Side-chain replacements in a minibinder against a Corallococcus cupin

The target was a cupin type-2 domain-containing protein from Corallococcus.

Target sequence: MSTILRTPPLAGGRPPRWDSRRRAPPASASLPPVEKVNLAHASTDLPAPGITRPVGTLHGQPVHMVRLTGTGPWCRHATGDALFFVTRGTLRVELRERTVDLEEGELLIVPRGVEHRPVTDSEALVLMSAPSLEGEAAGQSPAP

Starting sequence of the 63-residue minibinder: SSYRERVLRVFEIILRYLKEEGEPPTWGILIPLSDNTFKLVYVNKKGETKTRRFTLEEVERLQ

Backbone model:
Amino acid sequence: MSTILRTPPLAGGRPPRWDSRRRAPPASASLPPVEKVNLAHASTDLPAPGITRPVGTLHGQPVHMVRLTGTGPWCRHATGDALFFVTRGTLRVELRERTVDLEEGELLIVPRGVEHRPVTDSEALVLMSAPSLEGEAAGQSPAP
Amino acid sequence: SSYRERVLRVFEIILRYLKEEGEPPTWGILIPLSDNTFKLVYVNKKGETKTRRFTLEEVERLQ
């Protein structure tokens, strides 16, 4: 009876099939869990500036929290877009022709092929995403 | 806590290794890809951006 609800329903009306795949036998398939991430909590577990903490994967791209400091390198991603979302502090994302300032609660998506570098005067807590590392040596700009 | 301590130690070992190889980073980001695989994006003293991959086994041999 794989239709058993995960908790006894107080109302008793929920269709059990909605979650039946999540209760599939553990030997059949490993589906990724659907779990929320609290970004404030994830940022408290950052061990040092520059060490990223994974928070998930979106369309095959890893998503990380990281504490950024200083001037990062010029980057370009041939295979996917980059995301910067500032949860605390400020981040400047420099492009070749202009600079975009991001304050707390602001984000920027840098399209594939566009050169950019992150810069901060002190430090910033940033949710960051860019293409996966398996092919990154070929897709990453040698410049700066 | 063991996650924090492990990745911090991994970062420290890699940074020491690069310093001993004459390529101390001026900037870097360590990206854990899995429990056993790490990517480092760093800038050397010449301003060149480098990307390195390390397994936990390789890092342990660097200690």
């Amino acid at each position: 009876m794989s239709t058993i609800l995960r908790t006894p329903p107080l109302a008793g009306g929920r269709p059990p099939r909605w979650d039946s795949r999540r209760r599939a036998p553990p030997a059949s398939a490993s589906l990724p869990p659907v779990e929320k991430v609290n970004l404030a909590h994830a940022s408290t577990d950052l061990p040092a500036p520059g060490i990223t903490r994974p928070v998930g994967t979106l369309h095959g791209q890893p998503v990380h929290m990281v504490r950024l400091t200083g001037t990062g390198p010029w980057c370009r991603h041939a295979t996917g877009d980059a995301l910067f979302f500032v949860t605390r502090g400020t981040l400047r994302v420099e492009l070749r022709e202009r600079t975009v300032d991001l304050e707390e609660g602001e984000l920027l998506i840098v399209p594939r092929g566009v050169e950019h570098r992150p810069v901060t005067d002190s430090e910033a807590l940033v949710l960051m995403s860019a293409p996966s590392l398996e092919g990154e040596a070929a897709g990453q700009s040698p410049a700066p | 806590s063991s996650y924090r301590e492990r990745v911090l130690r991994v970062f420290e070992i890699i940074l020491r290794y690069l310093k001993e190889e004459g390529e101390p980073p001026t900037w870097g980001i360590l990206i854990p890809l899995s429990d056993n695989t790490f990517k480092l994006v760093y800038v050397n003293k010449k301003g060149e951006t480098k990307t390195r991959r390390f397994t936990l086994e390789e890092v342990e041999r660097l200690q």

All structures and binding outcomes here were computed, with no experimental measurements behind them.

The first step changed binder Val7 to Ala and Leu30 to His. Upon these replacements, the complex was predicted to form about as readily, and the starting design was retained. In the first helix, Ala7 only grazed target Pro47 and Ile51, against which valine had rested. In the first strand, His30 preserved the backbone hydrogen bonds to target Gly50 and Thr52, which do not require a particular side chain.

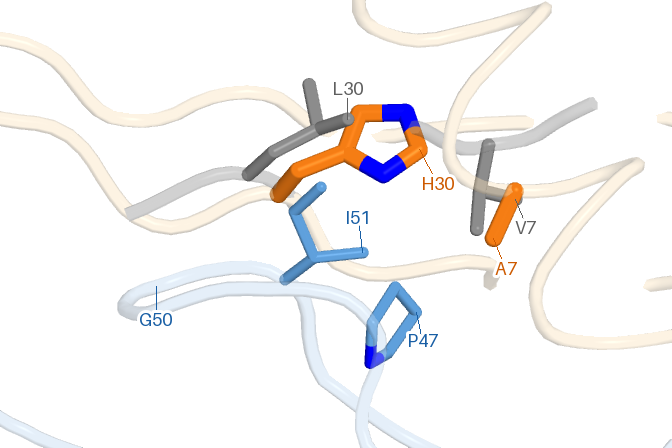
Val7 to Ala and Leu30 to His, with old side chains in gray, new ones in orange, and target Pro47, Gly50 and Ile51 in blue. Dashes in these pictures mark polar contacts in a single prediction; a bond that most other predictions lack is treated as absent in the text.

The second step changed binder Arg4 to Ala and Tyr42 to Phe: predicted binding went up, and both were kept. Ala4, in the first helix, still met target Pro47 but no longer Asp45, which now hydrogen-bonded to binder Ser1. Binder Tyr3 also reached target Thr52 and Arg53. Position 42 had no lasting contact before or after, although the two effects were not separated.

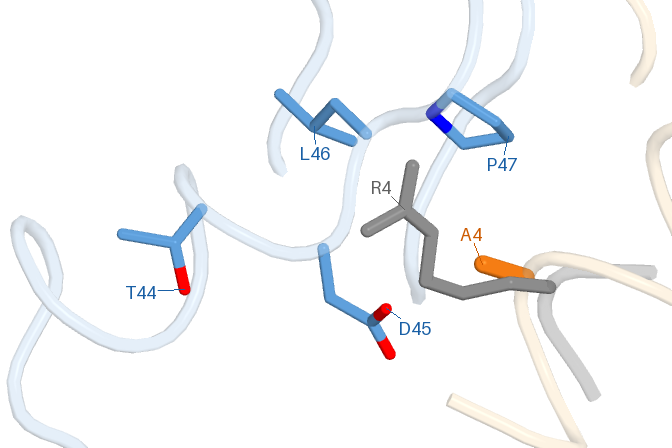
Arg4 to Ala beside target Asp45 and Pro47.

The variant with Ala4 to Glu and Leu8 to Val was a weaker predicted binder than the best design so far and was discarded. Glu4 formed a salt bridge with target Arg53, but the shorter Val8 lost target Pro47. The binder shifted and gave up its Ser1 and Tyr3 contacts, losses that may have outweighed the new charge pair.

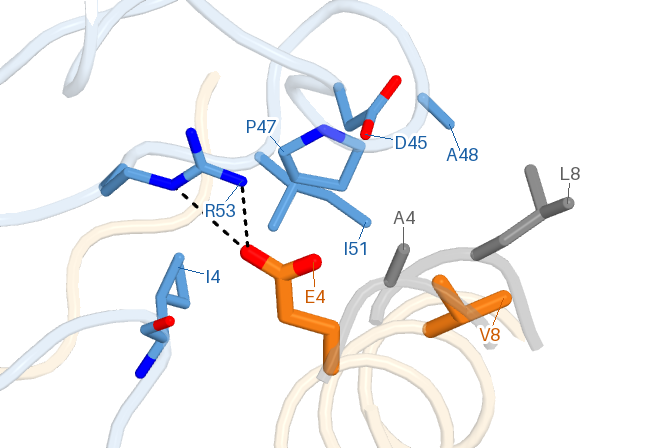
Ala4 to Glu and Leu8 to Val near target Pro47, Ile51 and Arg53.

The model suggested that changing the binder's own Arg53 to Tyr, in the third strand, left affinity lower than before, so arginine stayed. Either side chain only brushed target Ser132 and Leu133. Target Ile51 gained contact with binder Leu30 and lost it with Leu8, an exchange that did not clearly explain the decline.

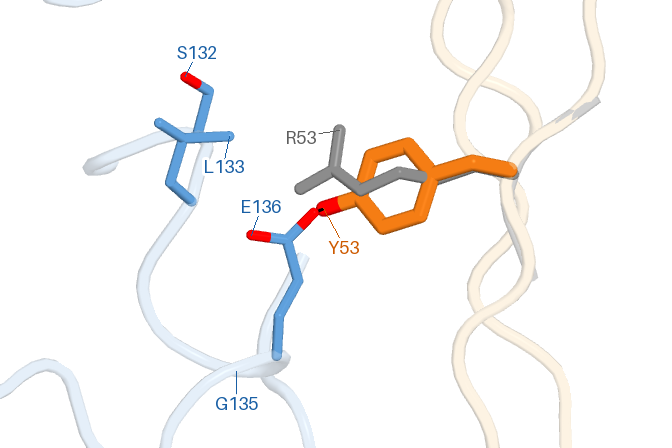
Binder Arg53 to Tyr near target Ser132 and Leu133.

Next to the best design so far, the variant with Ile31 to Val and Lys39 to Phe was predicted to bind worse and was dropped. Val31 reached target Leu133 as the binder moved, but Leu8 left target Ile51. In the second strand, Lys39 had donated a hydrogen bond to the backbone of target Ser132, which a phenyl ring cannot do.

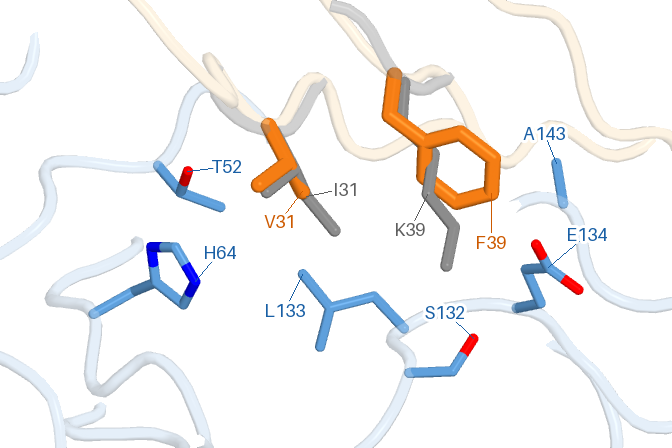
Ile31 to Val and Lys39 to Phe among target His64, Ser132, Leu133 and Glu134.

With Ala4 to Met, the modelled binder held the target more firmly, and methionine was carried forward. Alanine had touched only target Pro47, whereas the long, flexible methionine also lay against target Asp45 and Arg53, probably filling the space better. The binder resettled, losing its Tyr3 contacts while Ser1 added a backbone hydrogen bond to target Asp45 and Pro32 met target Pro54.

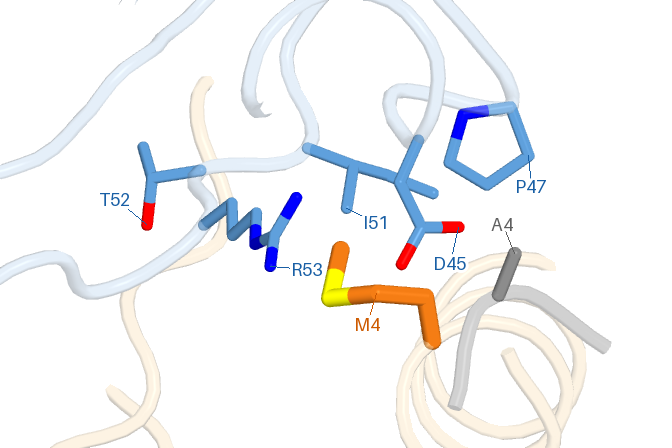
Ala4 to Met with target Asp45, Pro47 and Arg53.

Upon changing binder Ser1 to Arg, Val41 to Phe and Arg53 to Asn, the complex was predicted to form less readily, and none was kept. Phe41, in the second strand, found new contacts with target Pro73, Cys75 and Leu133. However, position 1 lost its hydrogen bonds to target Asp45, and position 53 its bond to target Ser132. The added nonpolar contact apparently did not compensate.

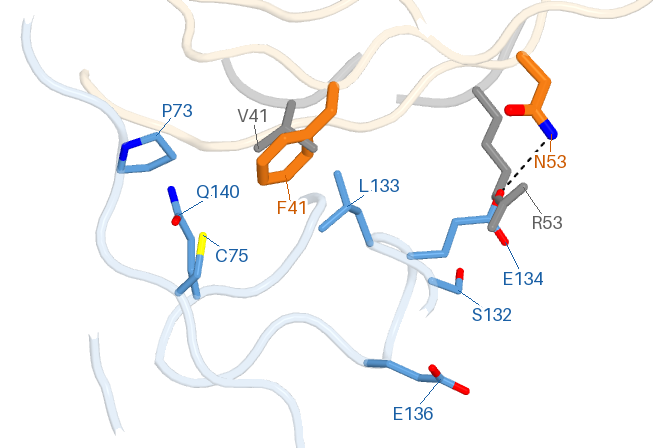
Binder Val41 to Phe and Arg53 to Asn near target Pro73, Cys75, Leu133 and Glu134.

The next step changed binder Ile29 to Met and Arg53 to Tyr: computed binding rose, and both were adopted. In the first strand, Met29 traded isoleucine's contact with target Leu68 for Gly50, Thr52 and Met128 as the binder shifted. Tyr53 maintained the hydrogen bond to the backbone of target Ser132. Since tyrosine alone had been unfavorable earlier, methionine's reach was the likelier cause, though it was never tested separately.

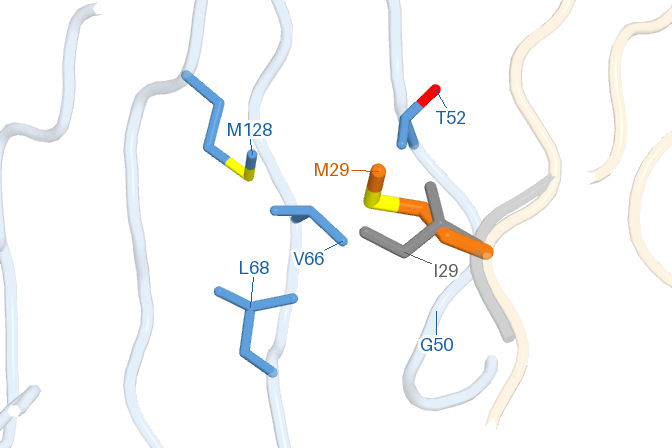
Ile29 to Met among target Gly50, Thr52, Leu68 and Met128, with the old binder laid onto the new pose.

The Arg52 to Leu variant was predicted to be a far weaker binder than the best design so far and was rejected. Neither residue at this third-strand position touched the target consistently, so local contacts offered no explanation. The effect may have been indirect, because the binder moved and its Ser1 and Met4 both lost hold of target Asp45.

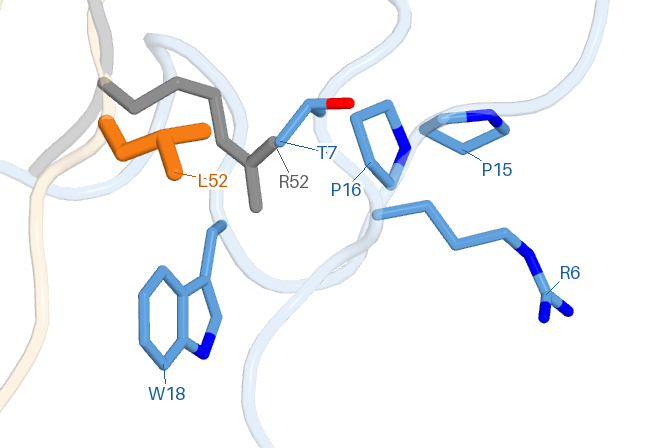
Arg52 to Leu with target Arg6, Pro15, Pro16 and Trp18.

Modelling suggested that binder Met4 to Ala together with Thr51 to Val lowered affinity, and the pair was set aside. Ala4 retained target Pro47 but fell short of Asp45 and Arg53, while position 51, in the third strand, moved from target Gly135 to Gln140. Binder Ser1, Leu8 and Pro32 also lost contacts. The result was consistent with undoing the earlier gain from methionine, although Val51 may have contributed.

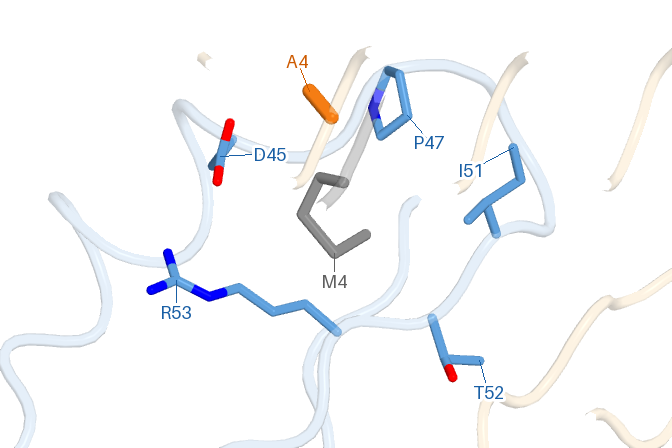
Met4 to Ala beside target Asp45, Pro47 and Arg53.

Compared with the best design so far, a variant carrying Ile31 to Thr, Lys39 to Glu and Thr51 to Val bound far worse in the prediction and was abandoned. Thr31 scarcely reached target His64, on which isoleucine had leaned. Glu39 and Val51 both met target Leu133, but a carboxylate could not replace lysine as a hydrogen-bond donor to the backbone of target Ser132. Any of the three could have contributed.

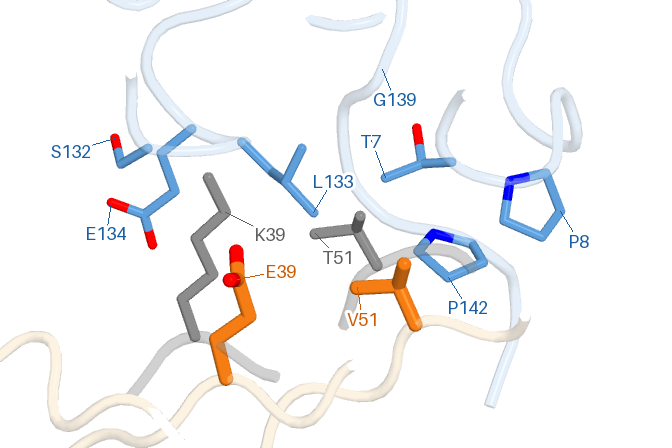
Lys39 to Glu and Thr51 to Val near target Ser132, Leu133 and Glu134.

With Trp27 to Asn, Thr51 to Trp and Glu58 to Lys, the binder was predicted to hold the target more firmly, and all three were carried forward. In the first strand, Asn27 gave up tryptophan's packing along target Thr71 to Pro73, but kept a hydrogen bond to the backbone of Thr69 and added one to that of Thr71. The broad ring of Trp51 lay against target Gly135, Gly139, Gln140 and Ser141, and its backbone bonded to Ser141. In the second helix, position 58 lost contact with target Trp18. The binder also shifted, bringing Val41 against target Pro73 and letting Thr49 hydrogen-bond to the backbone of target Trp74.

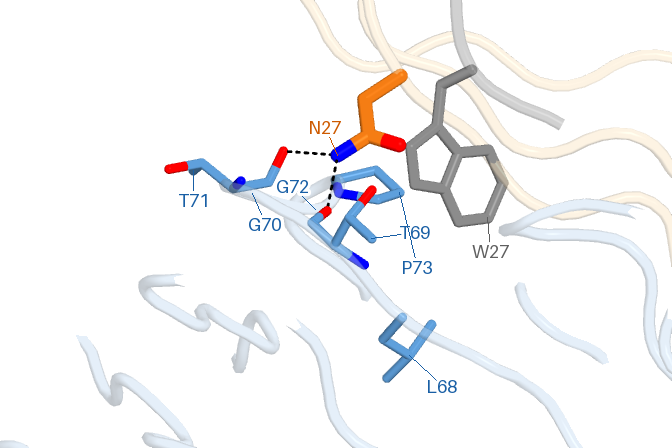
Trp27 to Asn along target Leu68 through Pro73.

Upon changing binder Val7 to Asp and Trp51 to Val, the modelled complex formed far less readily, and neither was retained. Asp7 placed a charge near nonpolar target Pro47 and Ile51 and hardly touched them, while Val51 lost tryptophan's contacts. The binder's Ser1 also came away from target Asp45. This step alone could not distinguish the cost of the charge from that of the missing ring.

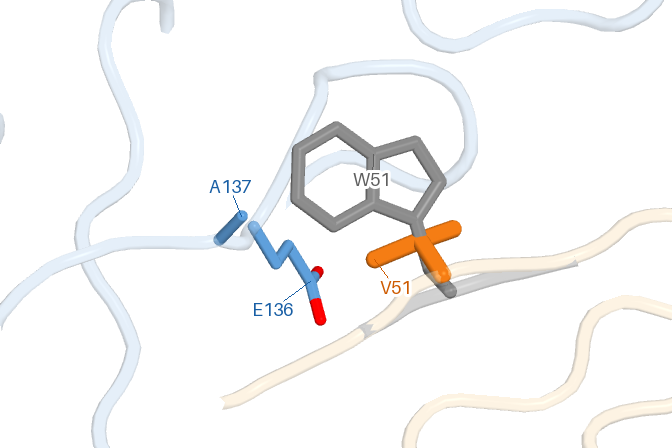
Trp51 to Val near target Glu136 and Ala137, with the old binder laid onto the new pose.

Binder Met4 to Ala was then tried alone: predicted binding fell sharply, so methionine remained. Contact with target Asp45 and Arg53 again disappeared from this position, and binder Leu8 lost target Ile51. Binder Tyr3 moved in against target Thr52, Arg53 and Pro54, but evidently could not substitute for the longer side chain.

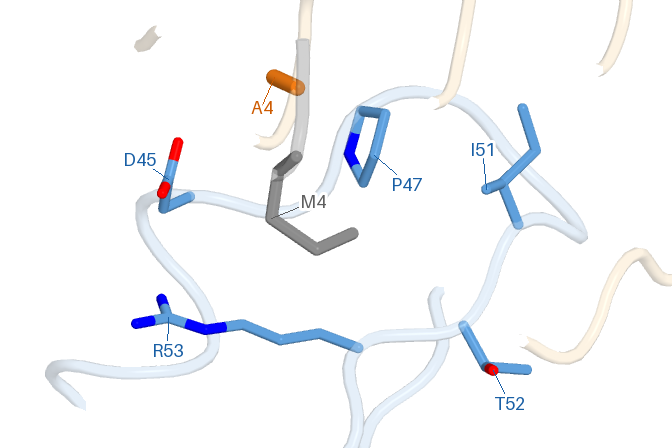
Met4 to Ala with target Asp45, Pro47, Ile51, Thr52 and Arg53.

The variant with Arg52 to Pro and Leu56 to His was computed to be a weaker binder than the best design so far and was discarded. Arg52 by now rested on target Pro142, whereas proline only skimmed target Ala143. Proline also lacks a backbone NH and may have disturbed the strand. Position 56, in the second helix, made no persistent contact in either form.

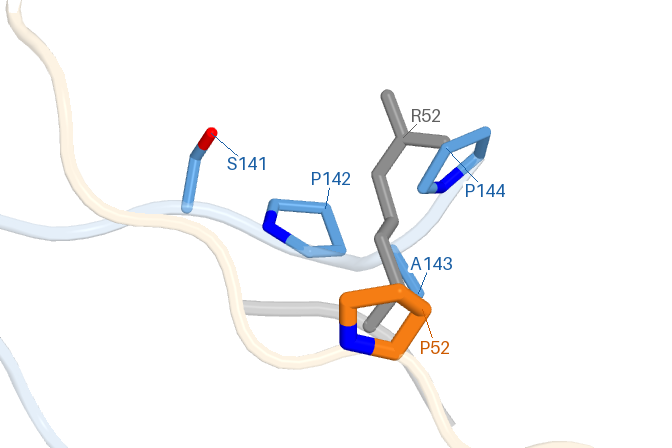
Arg52 to Pro beside target Ser141 through Pro144.

The model indicated that binder Leu8 to Val left affinity lower than before, and leucine was kept. Valine still touched target Pro47 and Ile51, although binder Met29 lost target Gly50. The contacts explained little, but a shorter, beta-branched residue may have fitted less closely or suited the helix less well.

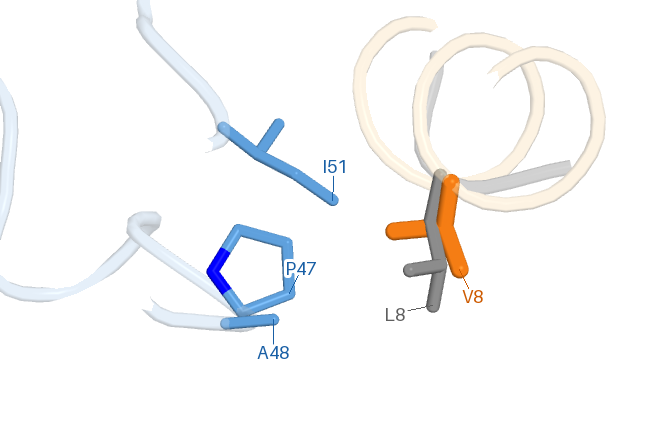
Leu8 to Val against target Pro47, Ala48 and Ile51.

Next to the best design so far, the variant with Ile31 to Thr and Trp51 to Val was predicted to bind about equally well and was not adopted. Thr31 loosened the contact with target His64, and Val51 only grazed target Ala137, so tryptophan's extensive contacts appeared dispensable. By inference, Asp7 and, less certainly, Glu39 were the main liabilities in the earlier combinations containing them.

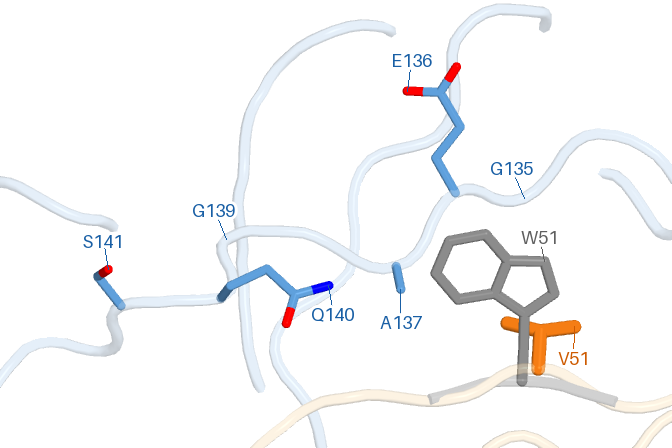
Trp51 to Val with target Gly135, Ala137, Gly139, Gln140 and Ser141.

With Asn27 to Trp, the binder held the target less firmly in the model, so asparagine stayed. The ring again covered target Thr71, Gly72 and Pro73, but the hydrogen bond to the Thr71 backbone was lost. The binder also moved, drawing Met29 off target Leu68 and Val41 off target Pro73. This isolated reversal suggested that a small polar side chain suited the loop's exposed backbone better.

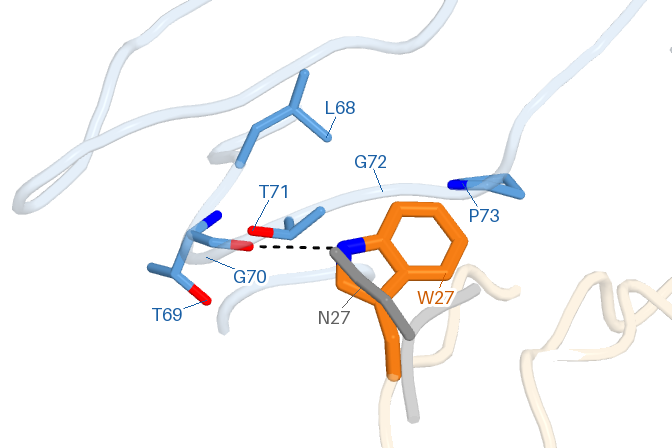
Asn27 to Trp beside target Thr69, Thr71, Gly72 and Pro73.

Upon changing binder Thr49 to Trp, Arg52 to Phe and Leu56 to Phe, the complex was predicted to form far less readily, and the variant was rejected. In the third strand, Thr49 had engaged target Pro73 and Trp74, and Arg52 target Pro142. The variant could not be placed reliably on the target, so its contacts were unknown and crowding by the rings remained a conjecture.

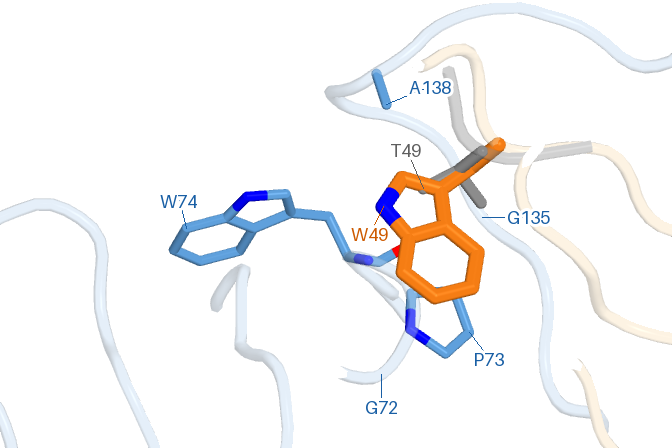
Thr49 to Trp near target Gly72, Pro73 and Trp74, with the variant laid onto the earlier design's pose.

The best design overall was the one reached in the twelfth step. It differed from the start by Arg4 to Met, Trp27 to Asn, Ile29 to Met, Tyr42 to Phe, Thr51 to Trp, Arg53 to Tyr and Glu58 to Lys. Its predicted binding was far better than that of the starting design, and its interface was modelled with confidence.

Final sequence: SSYMERVLRVFEIILRYLKEEGEPPTNGMLIPLSDNTFKLVFVNKKGETKWRYFTLEKVERLQ

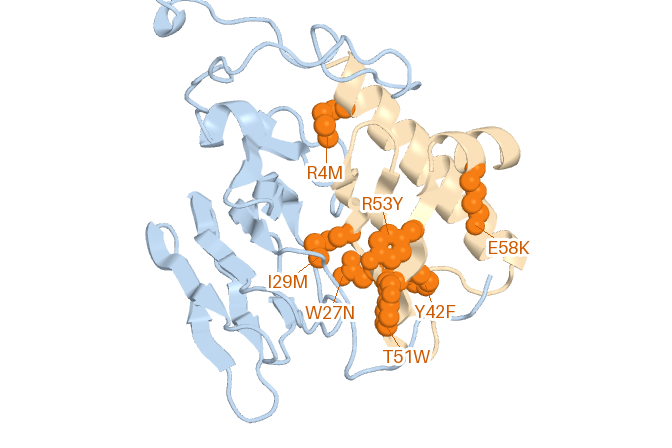
The whole final complex, with the target in pale blue, the binder in pale orange and the side chains that differ from the start as orange spheres.

For this target, the predictions favored a nonpolar helix face, made of binder Met4, Val7, Leu8 and Phe11, over target Pro47 and Ile51. Methionine at position 4 and leucine at position 8 were each supported by single replacements, and binder Ser1 supplied hydrogen bonds to target Asp45 nearby. On the first strand they favored a small polar Asn27 against the backbone of target Thr69 and Thr71, probably a flexible Met29 reaching target Met128, and backbone pairing of position 30 with target Gly50 and Thr52. Binder Val41, Val43 and Thr49 surrounded target Pro73, while the bulk of Ile31 and Trp51 seemed less important.

The predictions disfavored shortening the side chains at binder positions 4 and 8, restoring tryptophan at 27, and replacing Arg52, even when it had no steady contact. Less directly, they argued against a charge at position 7, the loss of a hydrogen-bond donor at 39, and the simultaneous addition of aromatic rings at 49, 52 and 56.